# Designing a minibinder for a metallo-beta-lactamase domain protein

The target is a metallo-beta-lactamase domain-containing protein from Gammaproteobacteria.

Target sequence: MTLDPNTIQTAPTQDQRFRNEAPNTHSGEGNLPAILWRYVTERIPDKTPSQALPIQPMQLSATAEATPMLYKISHSTVLLQLNGQYWLTDPVFSKRASPSQWFGPKRFHALPIELENIPPLAGIILSHDHYDHLDKQSVVALASRTQKFIVPLGVDKHLIAWGIPKEKIITLNWWQTTEHQGVRFTATPAQHFSGRGLKDRNQTLWASWAIQSPELNIFFSGDSGYFDGFKKIGDKLGPFDLTLVETGAYDEMWADIHMQPEQSLRAHLDLQGQYLIPIHNSSFDLALHSWYDPLERIAAAAKAYAVPLLTPEFGQGINLNDLAHSPALNQGWWKSFLPKDRPEFEVVPVKLASNK

Starting binder: MTREEKYEELEDLYNRLAFLLRLMQGFGFEETEQYRVVQELVDYLEDLAERARRDMENDDFDFGADEIEDYLNELAEIIREYLERLRR

Predicted complex (target, then binder):
């Protein structure tokens, strides 16, 4: 599908910084003391697991096979075998999602494959520049084995600064499309932000992605709050055979940039998705919720709305030609790892972005 | 609580405030007094966490649970003072 240039809406900017399409409904700075007090004083049980989470070690051939496959390596790091090639999203193999490997959120599961064992890649797709999605060590180590980096506007500056040849970088604005190795990539709007340091707020674009092979239409959310753009993406680029939708790192105070699990389910429906994989959970402690809360809530929502939910273990291969018989379909690998004394919870109704 | 458990609390607090700082940047609050306060707390916690981590990796230095607790209590006093200054 080729987008009509006359309908392409570029990402808006203000003062040489990118901004979201939808206005934020965030609280103003006047509520920050209460937020700070909550973040200092609120104790959340089980932010990290008390026992090792399961992994399935990955063994990949050096040459990709024709069967389309998906492997979840970490919360936003997904390996895809599509159109006879390997592709990788948001590669983060460092221990911590942080500028420092001594401080910041530490991954609380083992990796199912070591960085050195990642096979040659047709492409790396980046959603945005945050440390839990763009890891310098990982990108630099993979660069010589990667044909193309497919990134939102401005993210190329990070890669170039790290020594990645400009010829390997394809940079897209929202609604722009590129094709590489028979797979089409469209950058789509997301409700988020960017920045890696003190003064670089929103100087690079963030994006979600439609990933379209000859056989499959896949959505990769990156990070996003809930917004009406998911319906627009579904209308223009859907239906999607599979959606990879962020489900984690949420708080009611920050709903503009991360979805509650019930909103992640709604986003999947807006996208006209068939199967849902919740991503952005179970790897790093990033918000005031338990490690299992995202999985419990999305599973309950998916069951309530009869949405097929795939929850693979890290490294568990999913055959994309046979999602209906996948061992990961409507299963709950985390349930045998739940703490005994955990709080009970019930599915909470989703608050959608307000209608105007 | 053990020394290791107190270190985990320290690291958890650092991670929460560092995440809050990143969110405040995303919303454009980096020129506010509130951002400056959170930045100073993150810097303080980073220094404290580095010292505590080195102590736990170096068995000949006794940075025990009581010392971590004292630093966490000092931080709580700093936050309380800040909140009282801003109370309306």
């Amino acid at each position: 599908m080729t987008l009509d240039p006359n309908t392409i809406q570029t990402a808006p900017t203000q003062d040489q910084r990118f901004r979201n399409e939808a206005p934020n409904t965030h609280s103003g700075e006047g509520n920050l003391p209460a937020i700070l007090w909550r973040y200092v004083t609120e104790r959340i049980p089980d932010k990290t697991p008390s026992q090792a989470l399961p992994i399935q070690p990955m063994q990949l051939s050096a040459t990709a096979e024709a069967t389309p496959m998906l492997y979840k390596i970490s919360h936003s790091t997904v390996l895809l075998q599509l159109n006879g090639q390997y592709w990788l999203t948001d590669p983060v193999f460092s221990k911590r999602a942080s500028p420092s490997q001594w401080f910041g959120p530490k991954r609380f599961h083992a990796l199912p494959i070591e960085l050195e064992n990642i096979p040659p890649l047709a492409g790396i797709i980046l959603s945005h520049d945050h440390y839990d999605h763009l890891d310098k060590q990982s990108v630099v180590a993979l660069a010589s084995r990667t044909q193309k980096f497919i990134v939102p506007l401005g993210v190329d500056k990070h890669l170039i600064a790290w020594g990645i040849p400009k010829e390997k970088i394809i940079t897209l604005n929202w609604w722009q499309t590129t094709e590489h190795q028979g797979v089409r990539f469209t950058a789509t709007p997301a409700q988020h932000f960017s920045g890696r340091g003190l003064k670089d707020r929103n100087q690079t674009l963030w994006a979600s992605w439609a990933i379209q092979s000859p056989e499959l239409n896949i959505f990769f959310s990156g990070d996003s709050g809930y917004f009406d753009g998911f319906k627009k993406i579904g209308d223009k680029l859907g239906p999607f055979d599979l959606t990879l939708v962020e489900t984690g790192a949420y708080d009611e105070m920050w709903a503009d940039i991360h979805m509650q699990p019930e909103q992640s389910l709604r986003a999947h429906l807006d996208l006209q998705g068939q199967y849902l994989i919740p991503i952005h959970n179970s790897s790093f402690d990033l918000a005031l919720h338990s490690w299992y809360d995202p999985l419990e809530r999305i599973a309950a929502a998916a069951k309530a709305y009869a949405v097929p939910l795939l929850t693979p273990e890290f490294g568990q291969g999913i055959n994309l030609n046979d999602l209906a018989h996948s061992p990961a379909l409507n299963q709950g690998w985390w349930k045998s790892f739940l703490p005994k004394d955990r709080p009970e919870f019930e599915v909470v109704p989703v608050k959608l972005a307000s209608n105007k | 609580m053990t020394r290791e458990e107190k270190y985990e609390e320290l690291e958890d607090l650092y991670n929460r405030l560092a995440f809050l700082l990143r969110l405040m940047q995303g919303f454009g609050f980096e020129e506010t007094e509130q951002y400056r306060v959170v930045q100073e707390l993150v810097d303080y916690l980073e220094d404290l966490a580095e010292r505590a981590r080195r102590d736990m990796e170096n068995d000949d230095f006794d940075f025990g649970a009581d010392e971590i607790e004292d630093y966490l209590n000092e931080l709580a006093e700093i936050i309380r003072e800040y909140l009282e200054r801003l109370r309306r």

All structures and binding effects here are computed, and only experiments could confirm them.

## 1. L13I, R22Q and Y35F

Binder L13 rests on target V40, and Y35 grazes target L198. Binder R22 lies against target H130 and F193 and forms a salt bridge with D132. Would these substitutions strengthen the grip?

Result: No, predicted binding stays roughly level, so the starting binder remains the working design. Q22 keeps the packing without the salt bridge, which suggests that the bridge is dispensable. I13 only brushes V40, and F35 has no lasting contact.

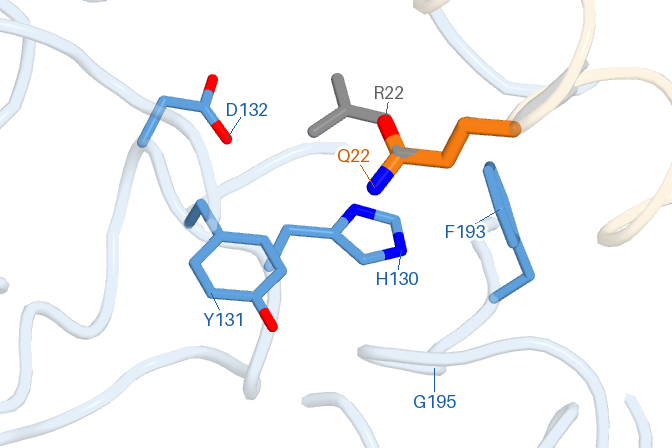
R22Q near target H130, D132 and F193, with the old side chain gray, the new one orange and target residues blue. These views use one predicted model apiece and draw its polar contacts as dashes; the text counts only contacts that most of the models share.

## 2. Y14A and R22E

Binder Y14 leans on target F103, while R22 pairs with target D132. Is this mutant going to bind worse?

Result: Yes, it is predicted to, and it cannot be placed confidently on the target. Removing the ring at 14 or putting a negative charge near D132 could each be responsible.

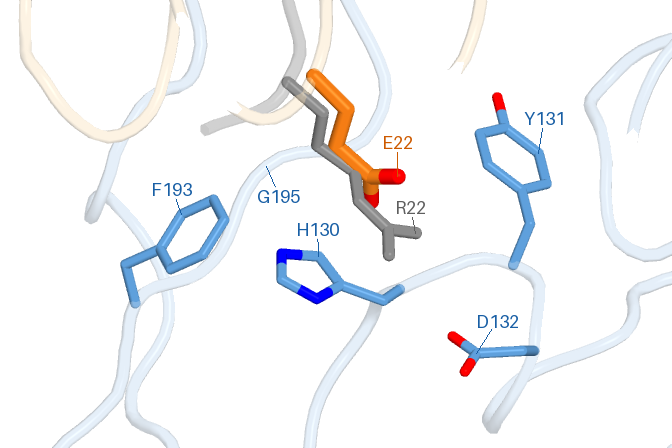
R22E near target H130, D132 and F193.

## 3. L20Y

Binder L20, in the first helix, sits against target L36 and W254. How would binding shift with tyrosine here?

Result: It would likely weaken. No reliable bound arrangement emerges, so the cause is uncertain, but this greasy spot may lack room for a larger ring with a polar tip.

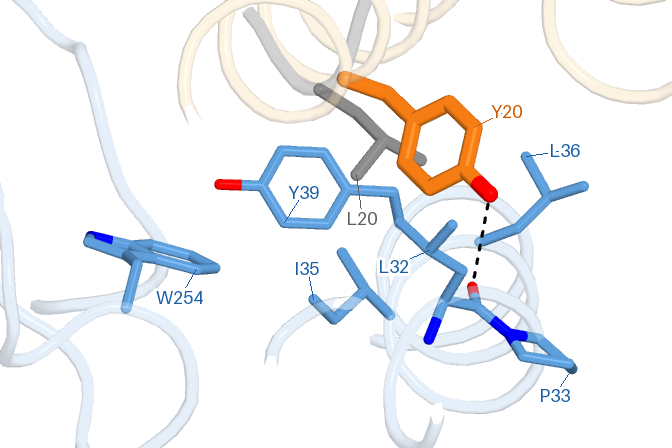
L20Y among target L36, Y39 and W254.

## 4. E11Y and M24Y

Binder E11 forms a salt bridge with target R96, and M24 touches target L32. How does this pair change binding?

Result: It erodes predicted binding and leaves the binder's position in doubt. Losing the charge pair or crowding L32 might explain this.

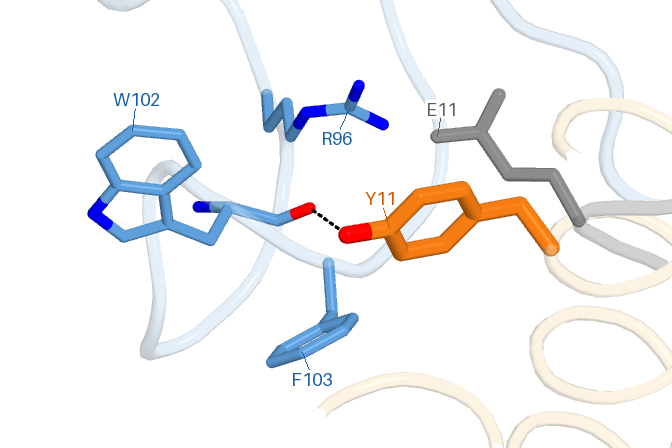
E11Y near target R96, W102 and F103.

## 5. L23M and F29Y

Binder L23 nestles against target F193, W254 and I257. Binder F29, in the loop after the first helix, lies on target E29 and L32. Do these substitutions raise, lower or preserve binding?

Result: They raise predicted binding, and the mutant becomes the working design. M23 keeps the same neighbors, which its flexible chain may fit better. Y29 keeps its packing and adds hydrogen bonds to target S27 and the backbone of E29. Either change could supply the gain.

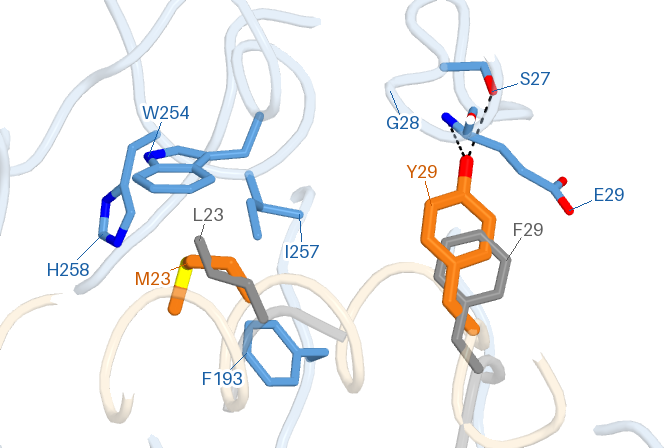
L23M and F29Y with target S27, E29, F193, W254 and I257.

## 6. F27Y

Binder F27, at the end of the first helix, contacts target N24, W254 and D256. Is the tyrosine mutant a stronger binder than the working design?

Result: Yes, it is predicted to be stronger, and F27Y carries forward. The side chain now also reaches target H26 and I257, and Y27 hydrogen bonds to the D256 side chain and the backbones of H26 and D256. Tyrosine probably suits this spot because it keeps a ring against W254 while offering a hydroxyl to polar neighbors.

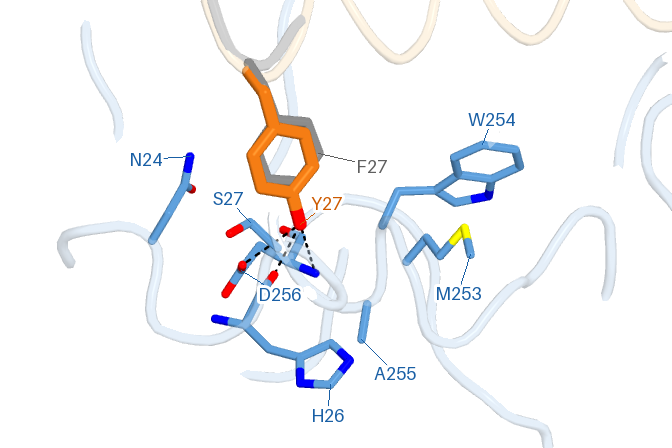
F27Y among target N24, H26, W254 and D256.

## 7. F19E and L86Q

Binder F19 covers target L286 and A287, and L86, in the third helix, meets target P33. Would these polar substitutions tighten the hold?

Result: No, computed binding hardly moves, and neither is kept. Q86 still meets P33, but E19 only skims L286, and binder R22 loses its salt bridge with target D132. The contacts do not explain why these losses cost so little.

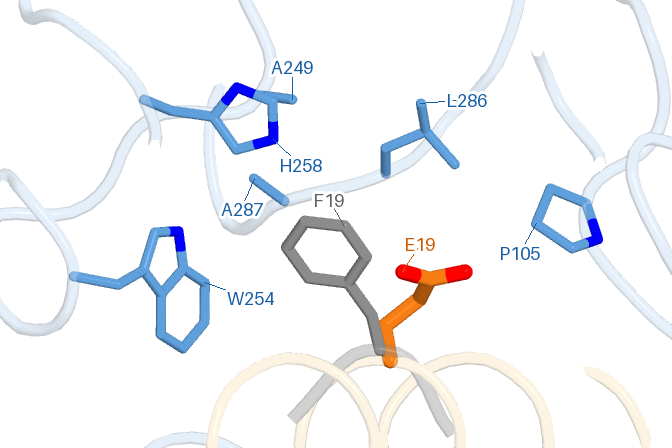
F19E near target A249, L286 and A287.

## 8. R87A

Binder R87, in the third helix, has no lasting contact with the target. Will alanine make binding worse?

Result: No, the prediction is about equal, and the working design stands. A87 makes no steady contact either, so the position probably contributes little.

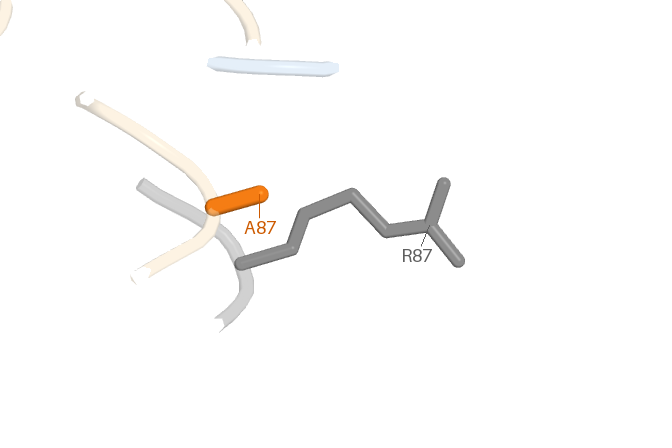
R87A, with no target residue near enough to draw.

## 9. Q34T, E50Y and L86A

In the binder's second helix, Q34 touches target L32 and P33, and E50 grazes target F103. Binder L86 rests on P33. How would binding shift with all three substitutions?

Result: It would probably strengthen, and all three enter the working design. T34 lies against target L32 and L36, Y50 settles onto F103, and A86 still reaches P33. Binder Y82 also gains contact with P33, while L17 leaves target V40 and R22 loses its bridge to target D132. Replacing polar chains with better partners for hydrophobic surfaces may help, though no single substitution can be credited.

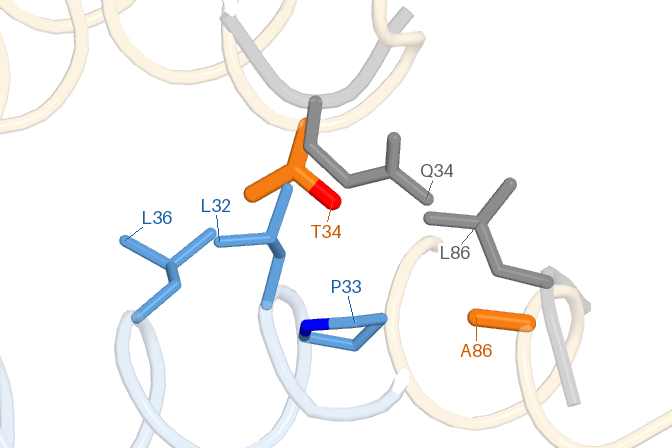
Q34T and L86A beside target L32, P33 and L36.

## 10. G26A and Y82E

Binder G26, in the first helix, barely reaches target F193, while Y82 covers target P33 and L36. What does this pair do to binding?

Result: It erodes predicted binding and is set aside. A26 gains packing against target F193 and I257, but E82 leaves L36 and scarcely touches P33. A carboxylate is probably a poor replacement for a ring on that nonpolar patch, although alanine may also carry a cost.

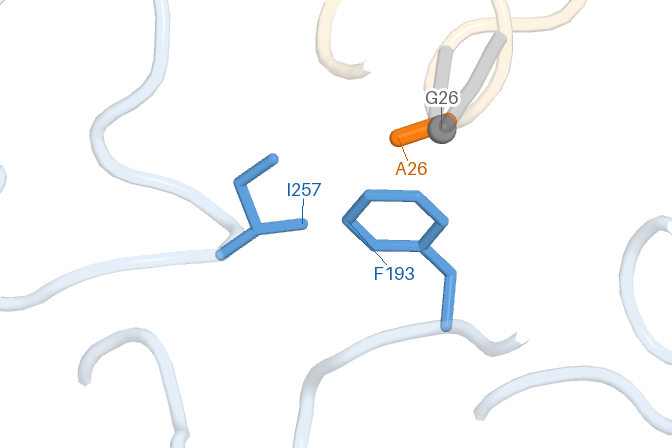
G26A beside target F193 and I257.

## 11. Q39A and L83V

Binder Q39 brushes target L198, and L83 lies on target P33 and W37. Does shortening both raise, lower or preserve binding?

Result: It raises predicted binding, and both substitutions carry forward. A39 has no steady target contact, and V83 keeps the same partners. The contacts offer no clear explanation, though alanine may favor the binder's second helix.

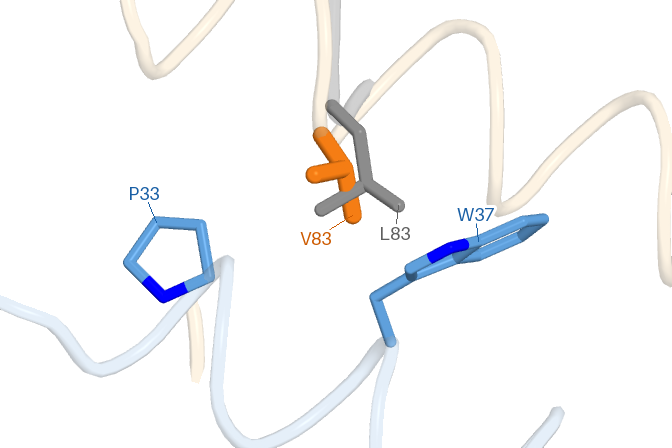
L83V beside target P33 and W37.

## 12. G26E and Y27E

Binder G26 sits at the edge of target F193. Binder Y27 packs around target W254 and hydrogen bonds to H26 and D256. Is the double glutamate mutant stronger than the working design?

Result: No, it is predicted to be far weaker. E26 contacts F193, but E27 keeps only its packing on W254, loses the hydrogen bonds and brings negative charge close to D256. Binder Q25 also loses its bond to the backbone of target G197. Repulsion and the missing ring are plausible causes, and E26 may add to the damage.

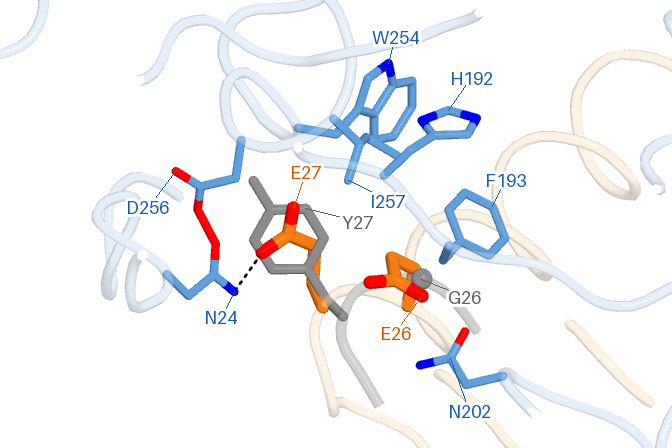
G26E and Y27E near target F193, W254, D256 and I257.

## 13. E11F and R16H

Binder E11 pairs with target R96. Binder R16 hydrogen bonds to the backbones of target Y39 and E42 and lies along Y39 and L288, close to the like-charged K47. Would these substitutions strengthen the grip?

Result: No, the modelled grip weakens sharply. F11 finds no steady partner, and H16 trades the backbone bonds for bonds to target K47 and D285. Binder D12 loses its salt bridge with K47, and L20 slips off target W254. The new bonds apparently cannot make up for the lost anchors along this helix.

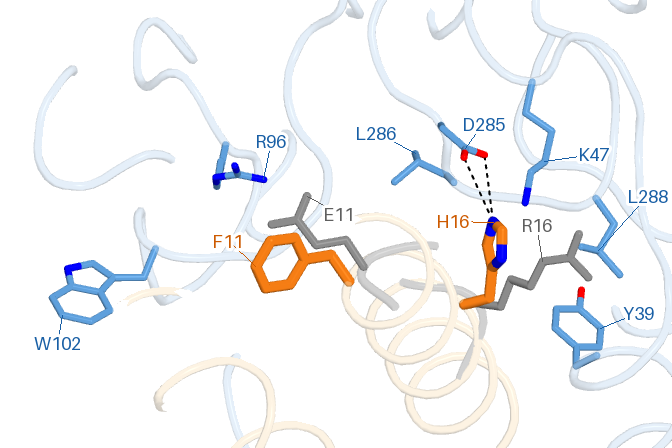
E11F and R16H with target Y39, K47, R96, D285 and L288.

## 14. G26F

Binder G26 has no side chain and only skims target F193. Is a phenylalanine here going to worsen binding?

Result: Yes, predicted binding is worse. F26 packs against target N24, F193, D256 and I257, yet binder Q25 and Y27 lose their bonds to the backbones of target G197 and D256, respectively. Added bulk may nudge these neighbors out of place, which is consistent with the alanine and glutamate mutants also faring worse.

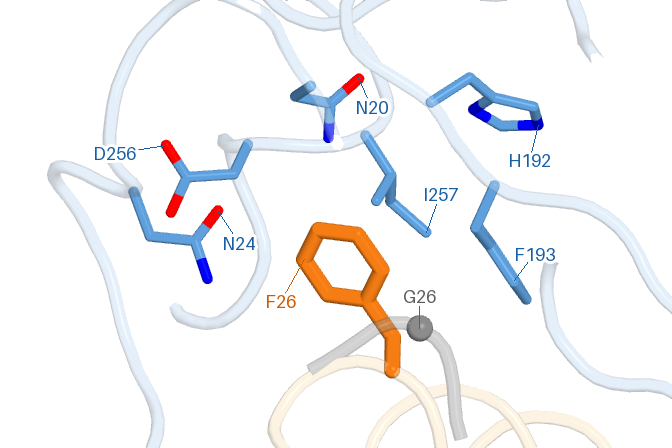
G26F among target N24, F193, D256 and I257.

## 15. D47R

Binder D47, in the second helix, makes no steady target contact. How would binding shift if its charge were reversed?

Result: It would probably not shift, and the substitution is not kept. R47 also finds no partner, so charge here seems to matter little.

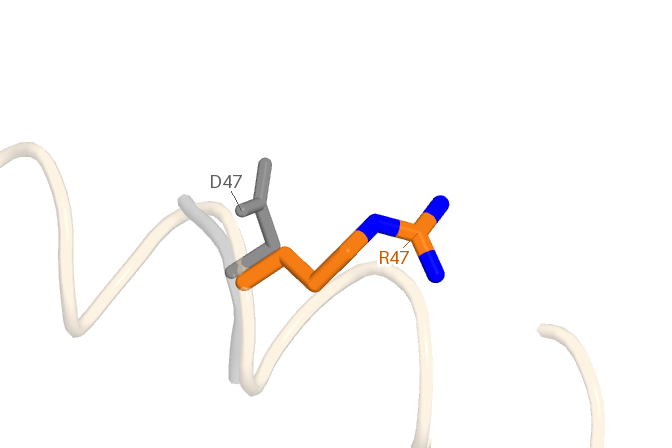
D47R, with no target residue within drawing range.

## 16. Y14F, R16Y and R80Q

Binder Y14 rests on target F103 and G104, R16 bonds to the backbones of target Y39 and E42, and R80 lies on target W37. How do these substitutions change binding?

Result: They erode predicted binding severely. F14 keeps F103 but loses G104, and Q80 stays on W37. Y16 gives up the backbone bonds, packs on target K47 and D285 through L288, and hydrogen bonds to D285. Binder L20 again leaves target W254. The resemblance to the R16H mutant suggests that arginine's reach matters, although neither mutant changes position 16 alone.

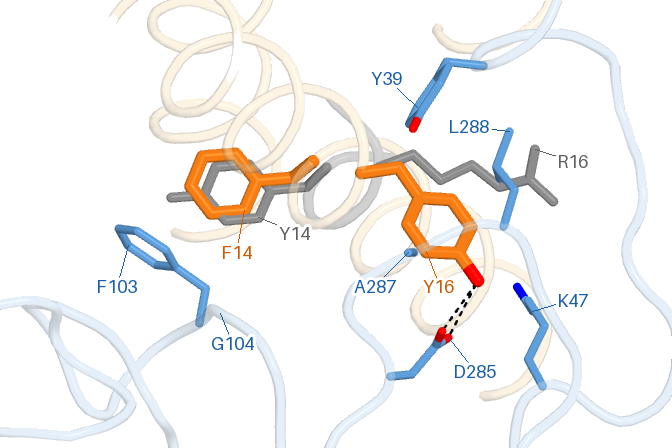
Y14F and R16Y with target Y39, K47, F103, D285 and L288.

## The overall best design

The best design is mutant 11, which carries L23M, F27Y, F29Y, Q34T, Q39A, E50Y, L83V and L86A. It is predicted to bind far better than the starting binder, with a confidently modelled interface.

Final binder: MTREEKYEELEDLYNRLAFLLRMMQGYGYEETETYRVVAELVDYLEDLAYRARRDMENDDFDFGADEIEDYLNELAEIIREYVERARR

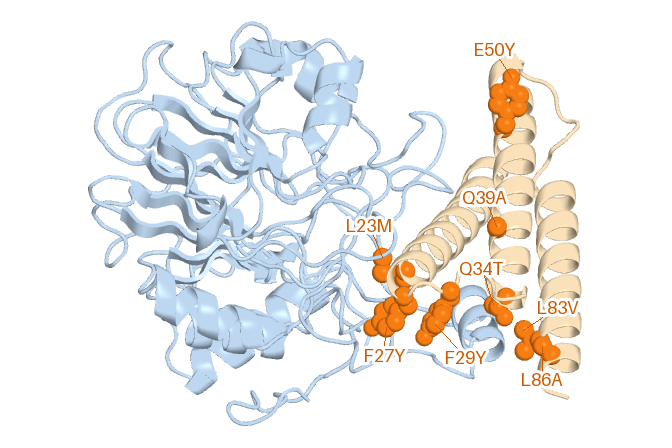
The final complex, with the target pale blue, the binder pale orange and side chains that differ from the start shown as orange spheres.

## What this target wants

The predictions favor a first helix with leucine at 20 and methionine at 23 against target W254, and tyrosine at 27 to combine packing with hydrogen bonds to target H26 and D256. That tyrosine is the only gain traced to a single substitution. They also favor keeping binder R16 for its backbone bonds and the acidic E11 and D12 opposite target R96 and K47, though this evidence comes from combined substitutions.

Around that helix, the best model places binder Y14 and Y50 on target F103. Binder Y29, T34, I79, Y82 and V83 supply largely nonpolar surfaces for the patch formed by target L32, P33, L36 and W37. The hydrogen bonds first seen for Y29 are absent from this model, so its hydroxyl has uncertain value.

The predictions argue against tyrosine at binder position 20, bulk in place of G26, and rings in place of R16. Glutamate at 22, 27 or 82 also appears only in mutants predicted to be weaker. Positions 47 and 87 seem tolerant, and extra contacts appear to be a poor trade when they displace existing hydrogen bonds to the target's backbone.